Interviewer: The target is a DUF5678 domain-containing protein from Cyanophyceae, possibly just one domain of it: MNLSSIDGIDIDRITYLQQQEALFEQAKPNLLEQYLGEFVAFENAVLDHDRDERKLAERIYKKYGDRDILIKQVLLRNPKFFVHI

The starting binder is a nanobody, numbered sequentially along its chain: QVQLQESGGGLVEAGGSLRLSCLGSGLPSHFRSVGWFRQAPGKEREFVASIRLFSGSTNYADSVKGRFTISRDNAKNTVYLQMSSLKPEDTAVYYCAGLTYSFNPVWGQGTQVTVSS

Computed backbone of the complex, before any changes:
Amino acid sequence: MNLSSIDGIDIDRITYLQQQEALFEQAKPNLLEQYLGEFVAFENAVLDHDRDERKLAERIYKKYGDRDILIKQVLLRNPKFFVHI
Amino acid sequence: QVQLQESGGGLVEAGGSLRLSCLGSGLPSHFRSVGWFRQAPGKEREFVASIRLFSGSTNYADSVKGRFTISRDNAKNTVYLQMSSLKPEDTAVYYCAGLTYSFNPVWGQGTQVTVSS
């Protein structure tokens, strides 16, 4: 687990980000209806979205600064279809 | 597939300077931050420096503060580590590592830095 060593993120922030990942996956069926193929900035809910990851990241920084906000692409994929044994 | 490639390592006398480069297609569009790490023989990999690619905010290990400077050139998709006042204890393999916006690490292959006395 190298997150804390790369960016100074401690274990509490890793846990928080893992929780946000889980919330994103729980919301994904609804996100697919609205944002298929787009990137979403996600913290408990969609904060913003864009087809261009860089444009989204720039807006998120401008509005929220360096806050640890998850950005993920909303893809029409079943995680079990890409299972790593 | 985003990859990172280090360059600029080599042999340098103590007190000298060396500039490492980390090239990655998609910087800064895929990475929120890039850092440098080093590993000397028989030792664990240790943090050296990092930079947030959008803000430019930097962080340094105490052992390199005042001697090393991390910087970025987003137009060239490159992060630099300028090393000055080098000491024999800086001898190590230096790794570039990036942290994506999904908080996944991506590592380079490393470049050797050797500081002779």
């Amino acid at each position: 687990m190298n997150l804390s060593s790369i960016d100074g993120i401690d274990i509490d922030r890793i846990t928080y980000l893992q929780q946000q990942e889980a919330l994103f996956e729980q919301a994904k069926p609804n996100l697919l209806e609205q944002y298929l193929g787009e990137f979403v900035a996600f913290e408990n809910a969609v904060l913003d979205h864009d087809r261009d990851e860089r444009k989204l990241a720039e807006r998120i920084y401008k509005k929220y600064g360096d806050r640890d906000i998850l950005i993920k692409q909303v893809l029409l994929r079943n995680p079990k279809f890409f299972v790593h044994i | 597939q985003v990859q990172l490639q280090e360059s600029g390592g080599g042999l340098v006398e103590a007190g000298g300077s060396l500039r490492l480069s980390c090239l990655g297609s998609g910087l800064p569009s895929h990475f929120r931050s890039v850092g440098w790490f080093r590993q000397a023989p028989g030792k664990e990999r240790e943090f050296v420096a990092s930079i947030r690619l959008f803000s430019g905010s930097t962080n340094y290990a105490d052992s390199v503060k005042g001697r090393f400077t991390i910087s970025r050139d987003n137009a060239k998709n490159t992060v630099y580590l300028q090393m000055s006042s080098l000491k024999p204890e800086d001898t190590a393999v230096y790794y570039c590592a990036g942290l994506t916006y999904s908080f996944n690490p991506v590592w380079g292959q490393g470049t050797q830095v050797t500081v002779s006395s």

Designer: Every structure and binding outcome here is computed, not measured.

Interviewer: The first step is Y to F at position 101, in the binder's CDR3. What does the tyrosine touch?

Designer: It rests against the target's A57 and I71, with a backbone-to-backbone hydrogen bond to I71. Predicted affinity rises sharply with the mutation, making this design the reference for what follows. F101 keeps the same contacts, so the likely gain is shedding a hydroxyl that is costly to bury against nonpolar side chains.

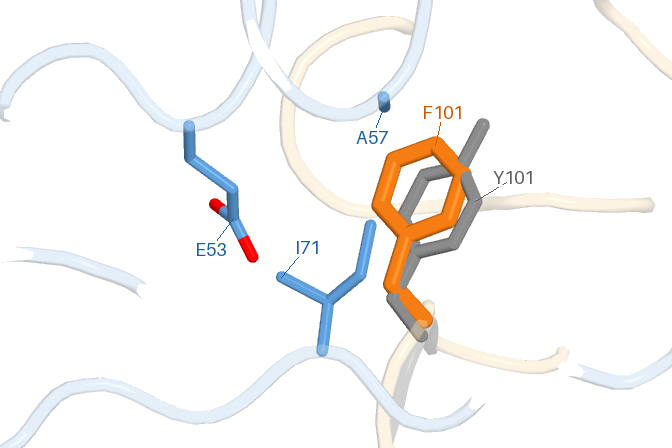
Position 101 changing from Y (gray) to F (orange), with target residues E53, A57 and I71 in blue. Here and below, any dashes link polar atoms that lie close in one sampled model; the description keeps to bonds found in a majority of the models.

Interviewer: What about S to N at position 29 with S to Y at position 33, both in CDR1?

Designer: S29 touches the target's R54, and S33 hydrogen-bonds to its D7. The predicted effect is negative, so both serines stay. N29 still meets R54, while Y33 lies against D7 and I9 and bonds to D68. The binder's R32 and R52 lose their salt bridges to D7, perhaps crowded out by the ring, though neither mutation is tested alone.

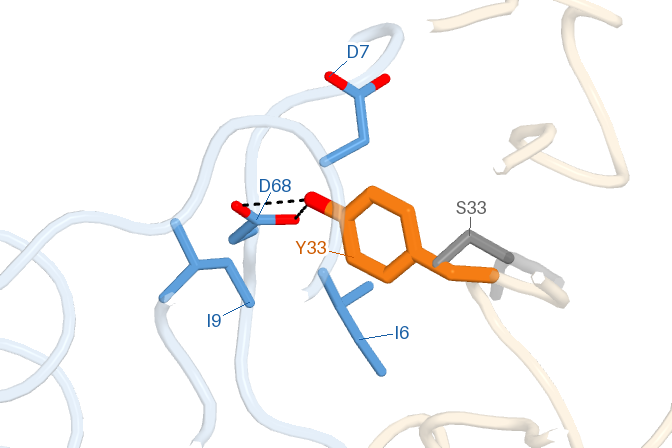
S to Y at position 33, near target I6, D7, I9 and D68.

Interviewer: And S to I at position 102?

Designer: This CDR3 serine hydrogen-bonds to the backbone of the target's I71. Replacing it is predicted to impair binding severely, and we keep S102. No reliable bound arrangement emerges. Isoleucine lacks the hydroxyl, and its branched bulk may not fit so close to the target's strand.

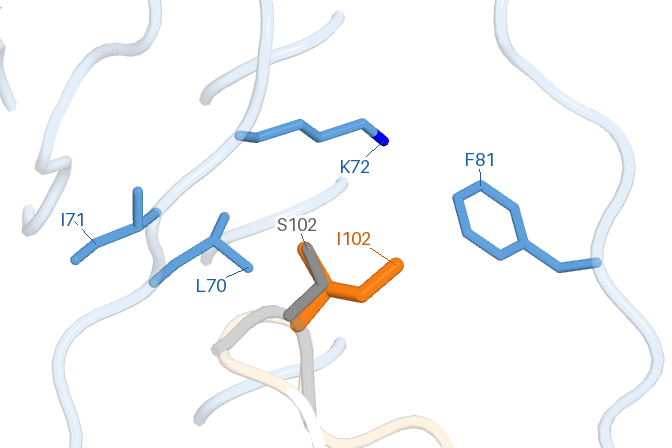
S to I at position 102, near target L70, I71, K72 and F81.

Interviewer: Next come P to A at position 28 and P to R at position 105.

Designer: P28 in CDR1 only grazes the target's R54, and P105 in CDR3 sits against its L3. The modelled interface improves, and both mutations enter the reference. A28 has no lasting contact, while R105 leans on the target's I6 and forms a salt bridge with D7. The binder's S57 gains a bond to target D66, although H30 and R32 lose some polar contacts. The new charge pair plausibly helps, but this step cannot divide the credit.

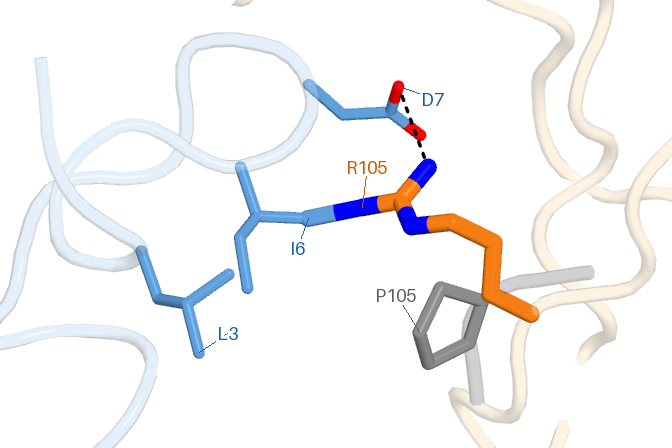
P to R at position 105, near target L3, I6 and D7.

Interviewer: What happens with R to N at position 105?

Designer: That removes the arginine touching I6 and pairing with D7 on the target. Predicted affinity falls steeply, so R105 stays. N105 keeps the I6 contact but cannot form the salt bridge. The binder's R32 pairs with D7 again, apparently without compensating, which suggests that the arginine at 105 matters in its own right.

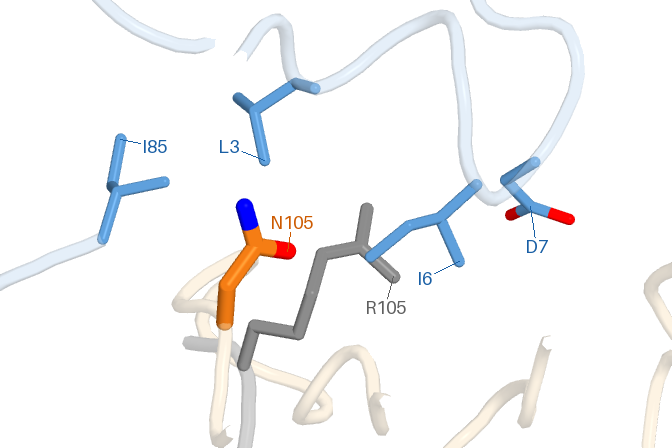
R to N at position 105, near target L3, I6, D7 and I85.

Interviewer: How about R to I at position 32, in CDR1?

Designer: R32 forms a salt bridge with the target's D68. The mutation is predicted to destabilize the complex greatly and is dropped. The model finds no convincing placement for the binder. A branched, nonpolar side chain is probably a poor partner for this acidic loop.

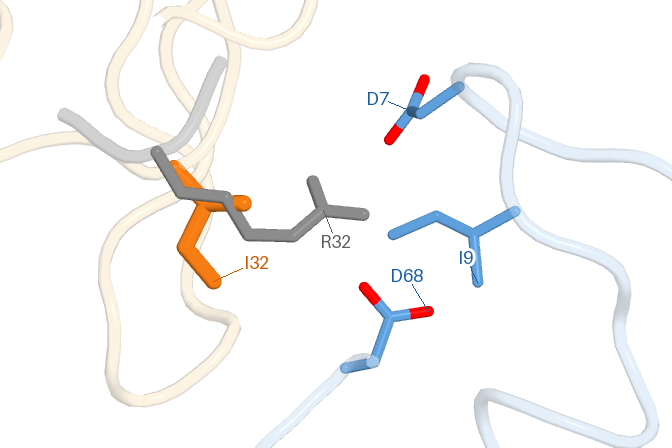
R to I at position 32, near target D7, I9 and D68.

Interviewer: Suppose we take R to H at position 32 together with L to H at position 99.

Designer: R32 pairs with the target's D68, and L99 in CDR3 lies against its D7. The modelled interface deteriorates badly, leaving the reference unchanged. H32 manages a hydrogen bond to D68, H99 hardly reaches D7, and the binder's R52 loses its salt bridge to target D66. Histidine is shorter than arginine and mostly neutral, which may weaken charge pairing, but either mutation could be responsible.

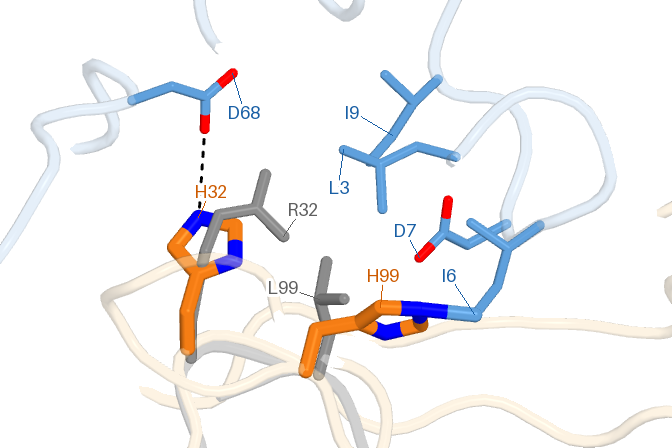
R to H at position 32 and L to H at position 99, near target L3, I6, D7, I9 and D68.

Interviewer: What does F to Y at position 101 do in this reference?

Designer: F101 sits on the target's A57 and I71 and shares a backbone bond with I71. The predicted effect is strongly negative, so phenylalanine remains. Tyrosine makes the same contacts, which therefore do not explain the difference. As in the first step, the hydroxyl seems unwelcome.

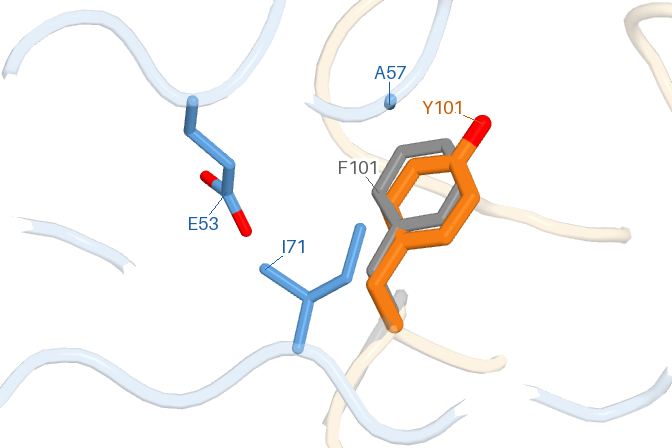
F to Y at position 101, near target E53, A57 and I71.

Interviewer: Then F to Y at position 54, with L to R at position 99?

Designer: F54 in CDR2 covers A57, E58 and Y61 on a target helix, and L99 touches the target's D7. Predicted affinity is essentially unchanged, and neither mutation is adopted. Y54 covers the same patch. R99 forms a salt bridge with D7, touches I9 and bonds to the backbone of the target's H84. Those additions may only repay the cost of stripping water from a charge, or the two mutations may offset each other.

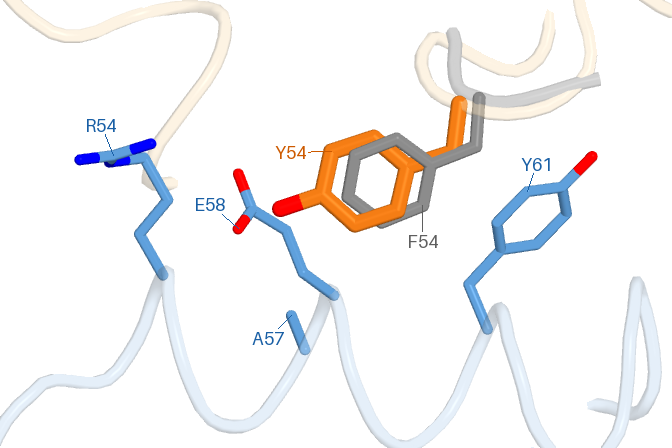
F to Y at position 54, near target R54, A57, E58 and Y61.

Interviewer: What about F to I at position 31?

Designer: This CDR1 phenylalanine has no consistent contact with the target. The mutation is predicted to improve binding and joins the reference. I31 makes no lasting contact either, but the binder shifts. Its H30 bonds to target E53, R32 bonds to the backbone of I69, and F103 reaches M1. Meanwhile, the salt bridges from R32 to D68 and from R52 to D66 disappear. The benefit looks indirect, perhaps through a change in how the loop sits.

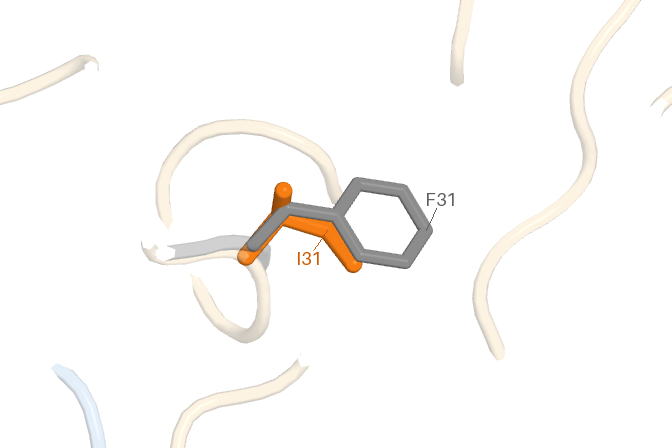
F to I at position 31, with no target residue close enough to be drawn.

Interviewer: With the binder shifted, how does F to Y at position 101 fare?

Designer: F101 now touches the target's E53 as well as A57 and I71, still with its backbone bond. Predicted affinity again falls a long way, and F101 is retained. Tyrosine keeps those contacts, but the binder's N104 and R105 lose bonds to the target backbone at N2 and D7. The hydroxyl appears to be disfavored in both arrangements.

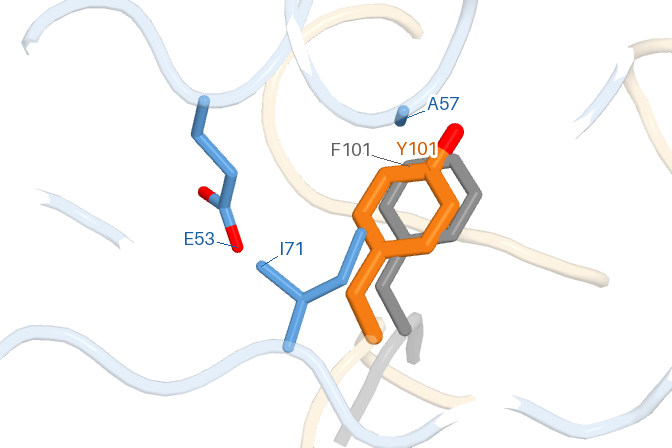
F to Y at position 101, beside target E53, A57 and I71.

Interviewer: And F to I at position 103?

Designer: This CDR3 ring nestles among the target's M1, L3, L17, D68, I69 and L70. The modelled interface deteriorates markedly, so F103 stays. I103 reaches only L17, and the neighboring N104 and R105 lose their bonds to the target backbone. Being hydrophobic is apparently not enough, as this pocket seems to need the breadth of a ring.

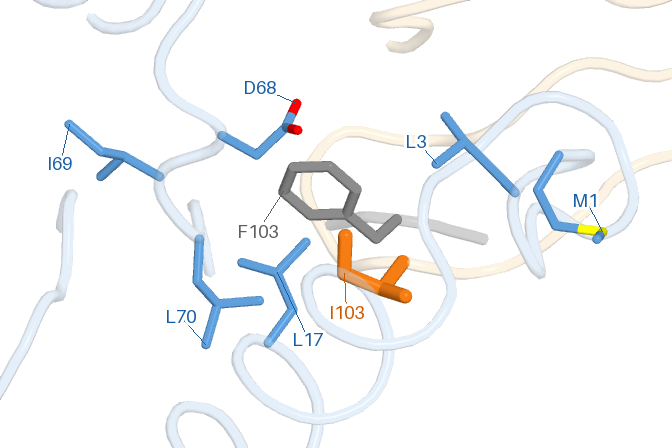
F to I at position 103, near target M1, L3, L17, D68, I69 and L70.

Interviewer: What follows from L to P at position 99?

Designer: In this reference, L99 just brushes the target's L3 and I9. Proline is predicted to impair binding heavily and is discarded. No dependable complex is modelled. Such light contacts hardly explain the loss. More likely, proline's constrained backbone and missing amide hydrogen distort the base of CDR3.

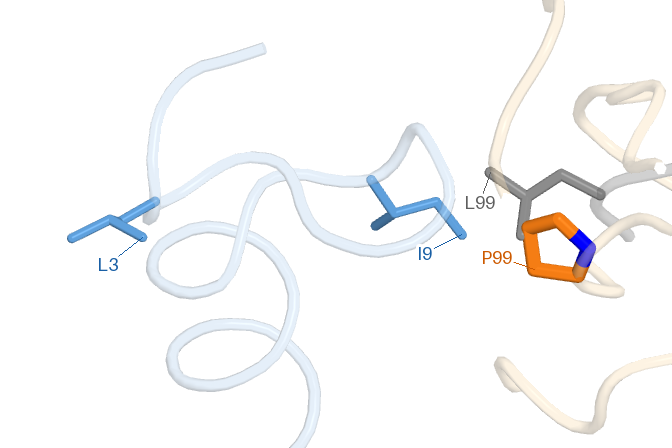
L to P at position 99, near target L3 and I9.

Interviewer: How about R to E at position 32?

Designer: R32 now hydrogen-bonds to the backbone of the target's I69. The predicted effect is negative, and arginine is kept. E32 finds no stable partner, and the binder's F103 loses touch with target L3. Glutamate cannot donate that hydrogen bond and may be repelled by the target's D68. Like the earlier replacements, it lacks arginine's long, positive side chain.

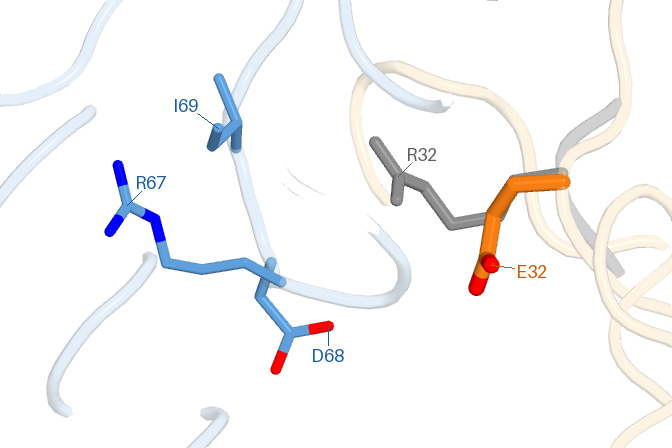
R to E at position 32, near target R67, D68 and I69.

Interviewer: What about R to K at position 105?

Designer: R105 lies along the target's D7, forming both a salt bridge and a bond to its backbone. Lysine is predicted to destabilize the complex, so the reference stands. The binder shifts, K105 rests on target S4 and I6, and R32 takes over the pairing with D7. Charge alone seems insufficient. Arginine's broad guanidinium group can probably hold side chain and backbone together in a way that neither lysine nor asparagine matches.

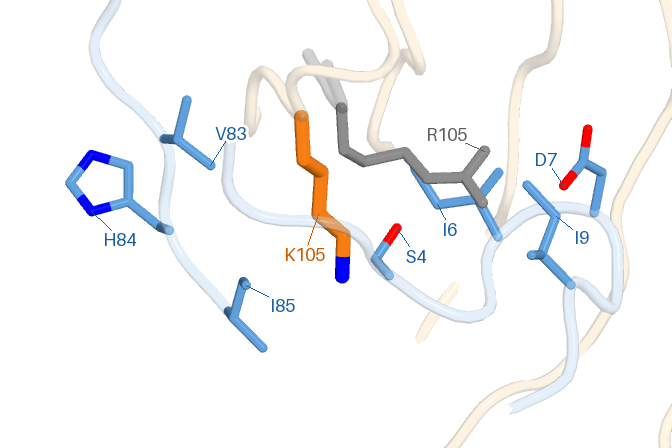
R to K at position 105, near target S4, I6, D7 and I9.

Interviewer: And F to R at position 103?

Designer: F103 fills the largely nonpolar pocket around the target's M1, L3, L17, I69 and L70. Predicted affinity falls sharply, and the mutation is not kept. The binder shifts, with R103 touching L17 and L70 and forming a salt bridge to target E21. As with isoleucine, much of the packing goes, along with the bonds from N104 and R105 to the target backbone. The new charge pair apparently cannot replace them.

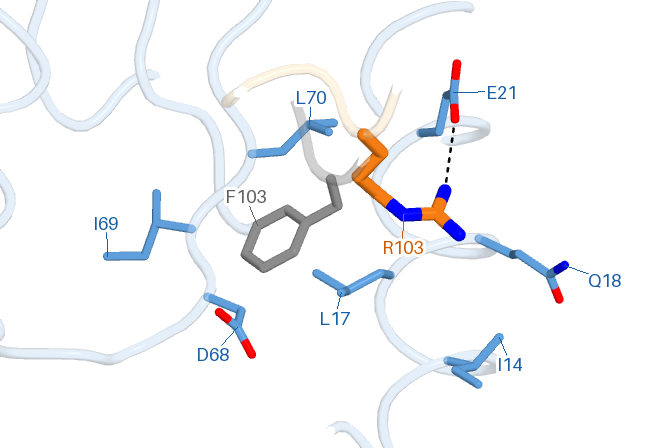
R replacing F at position 103, near target L17, E21, D68, I69 and L70.

Interviewer: What of A to G at position 28 with F to T at position 54?

Designer: A28 is only in fleeting contact with the target's R54, while the binder's F54 lies across A57, E58 and Y61. The pair is predicted to impair binding severely, and neither is carried forward. The binder has no trustworthy modelled position. Threonine probably leaves the helix patch uncovered, though glycine could also loosen CDR1, and the effects cannot be separated.

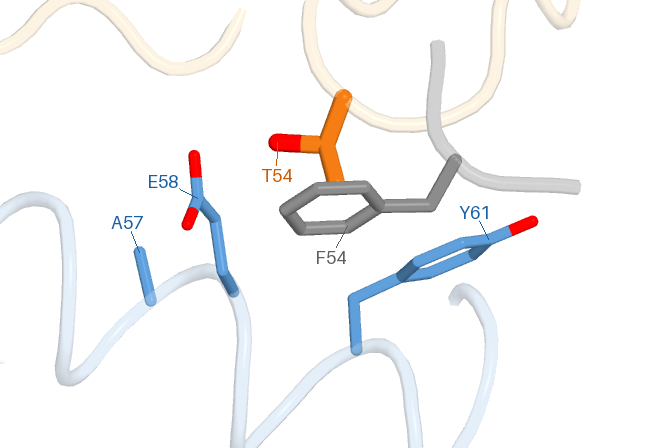
F to T at position 54, near target A57, E58 and Y61.

Interviewer: Which design comes out best overall?

Designer: It carries P to A at position 28, F to I at position 31, Y to F at position 101 and P to R at position 105. Its predicted binding is far better than the starting binder's, and its interface is modelled with confidence.

Its sequence is: QVQLQESGGGLVEAGGSLRLSCLGSGLASHIRSVGWFRQAPGKEREFVASIRLFSGSTNYADSVKGRFTISRDNAKNTVYLQMSSLKPEDTAVYYCAGLTFSFNRVWGQGTQVTVSS

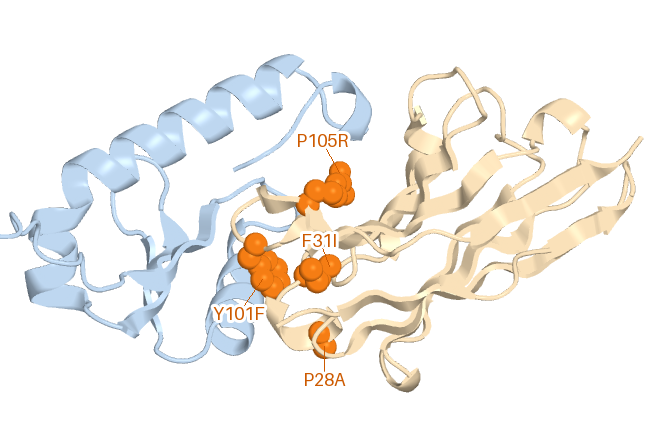
The final complex, with the target pale blue, the binder pale orange and side chains that differ from the start as orange spheres.

Interviewer: So what does this target want from a binder?

Designer: The predictions favor a CDR3 with two phenylalanines: F101 against the target's A57 and I71, and F103 in the pocket around L3, L17 and L70. Between them they favor serine over isoleucine at 102, and just beyond them an arginine at 105 to hold target D7.

In CDR2, a ring at 54 covers the helix around target Y61, while R52, S55 and S57 supply polar partners for the acidic loop containing D66 and D68. In CDR1, arginine is preferred at 32, and isoleucine over phenylalanine at 31, seemingly for loop placement.

The predictions argue against a hydroxyl on the ring at 101, a smaller or charged residue at 103, proline at 99, and giving up the arginine at 32 or 105. An added salt bridge is not expected to help when it comes at the cost of good hydrophobic packing.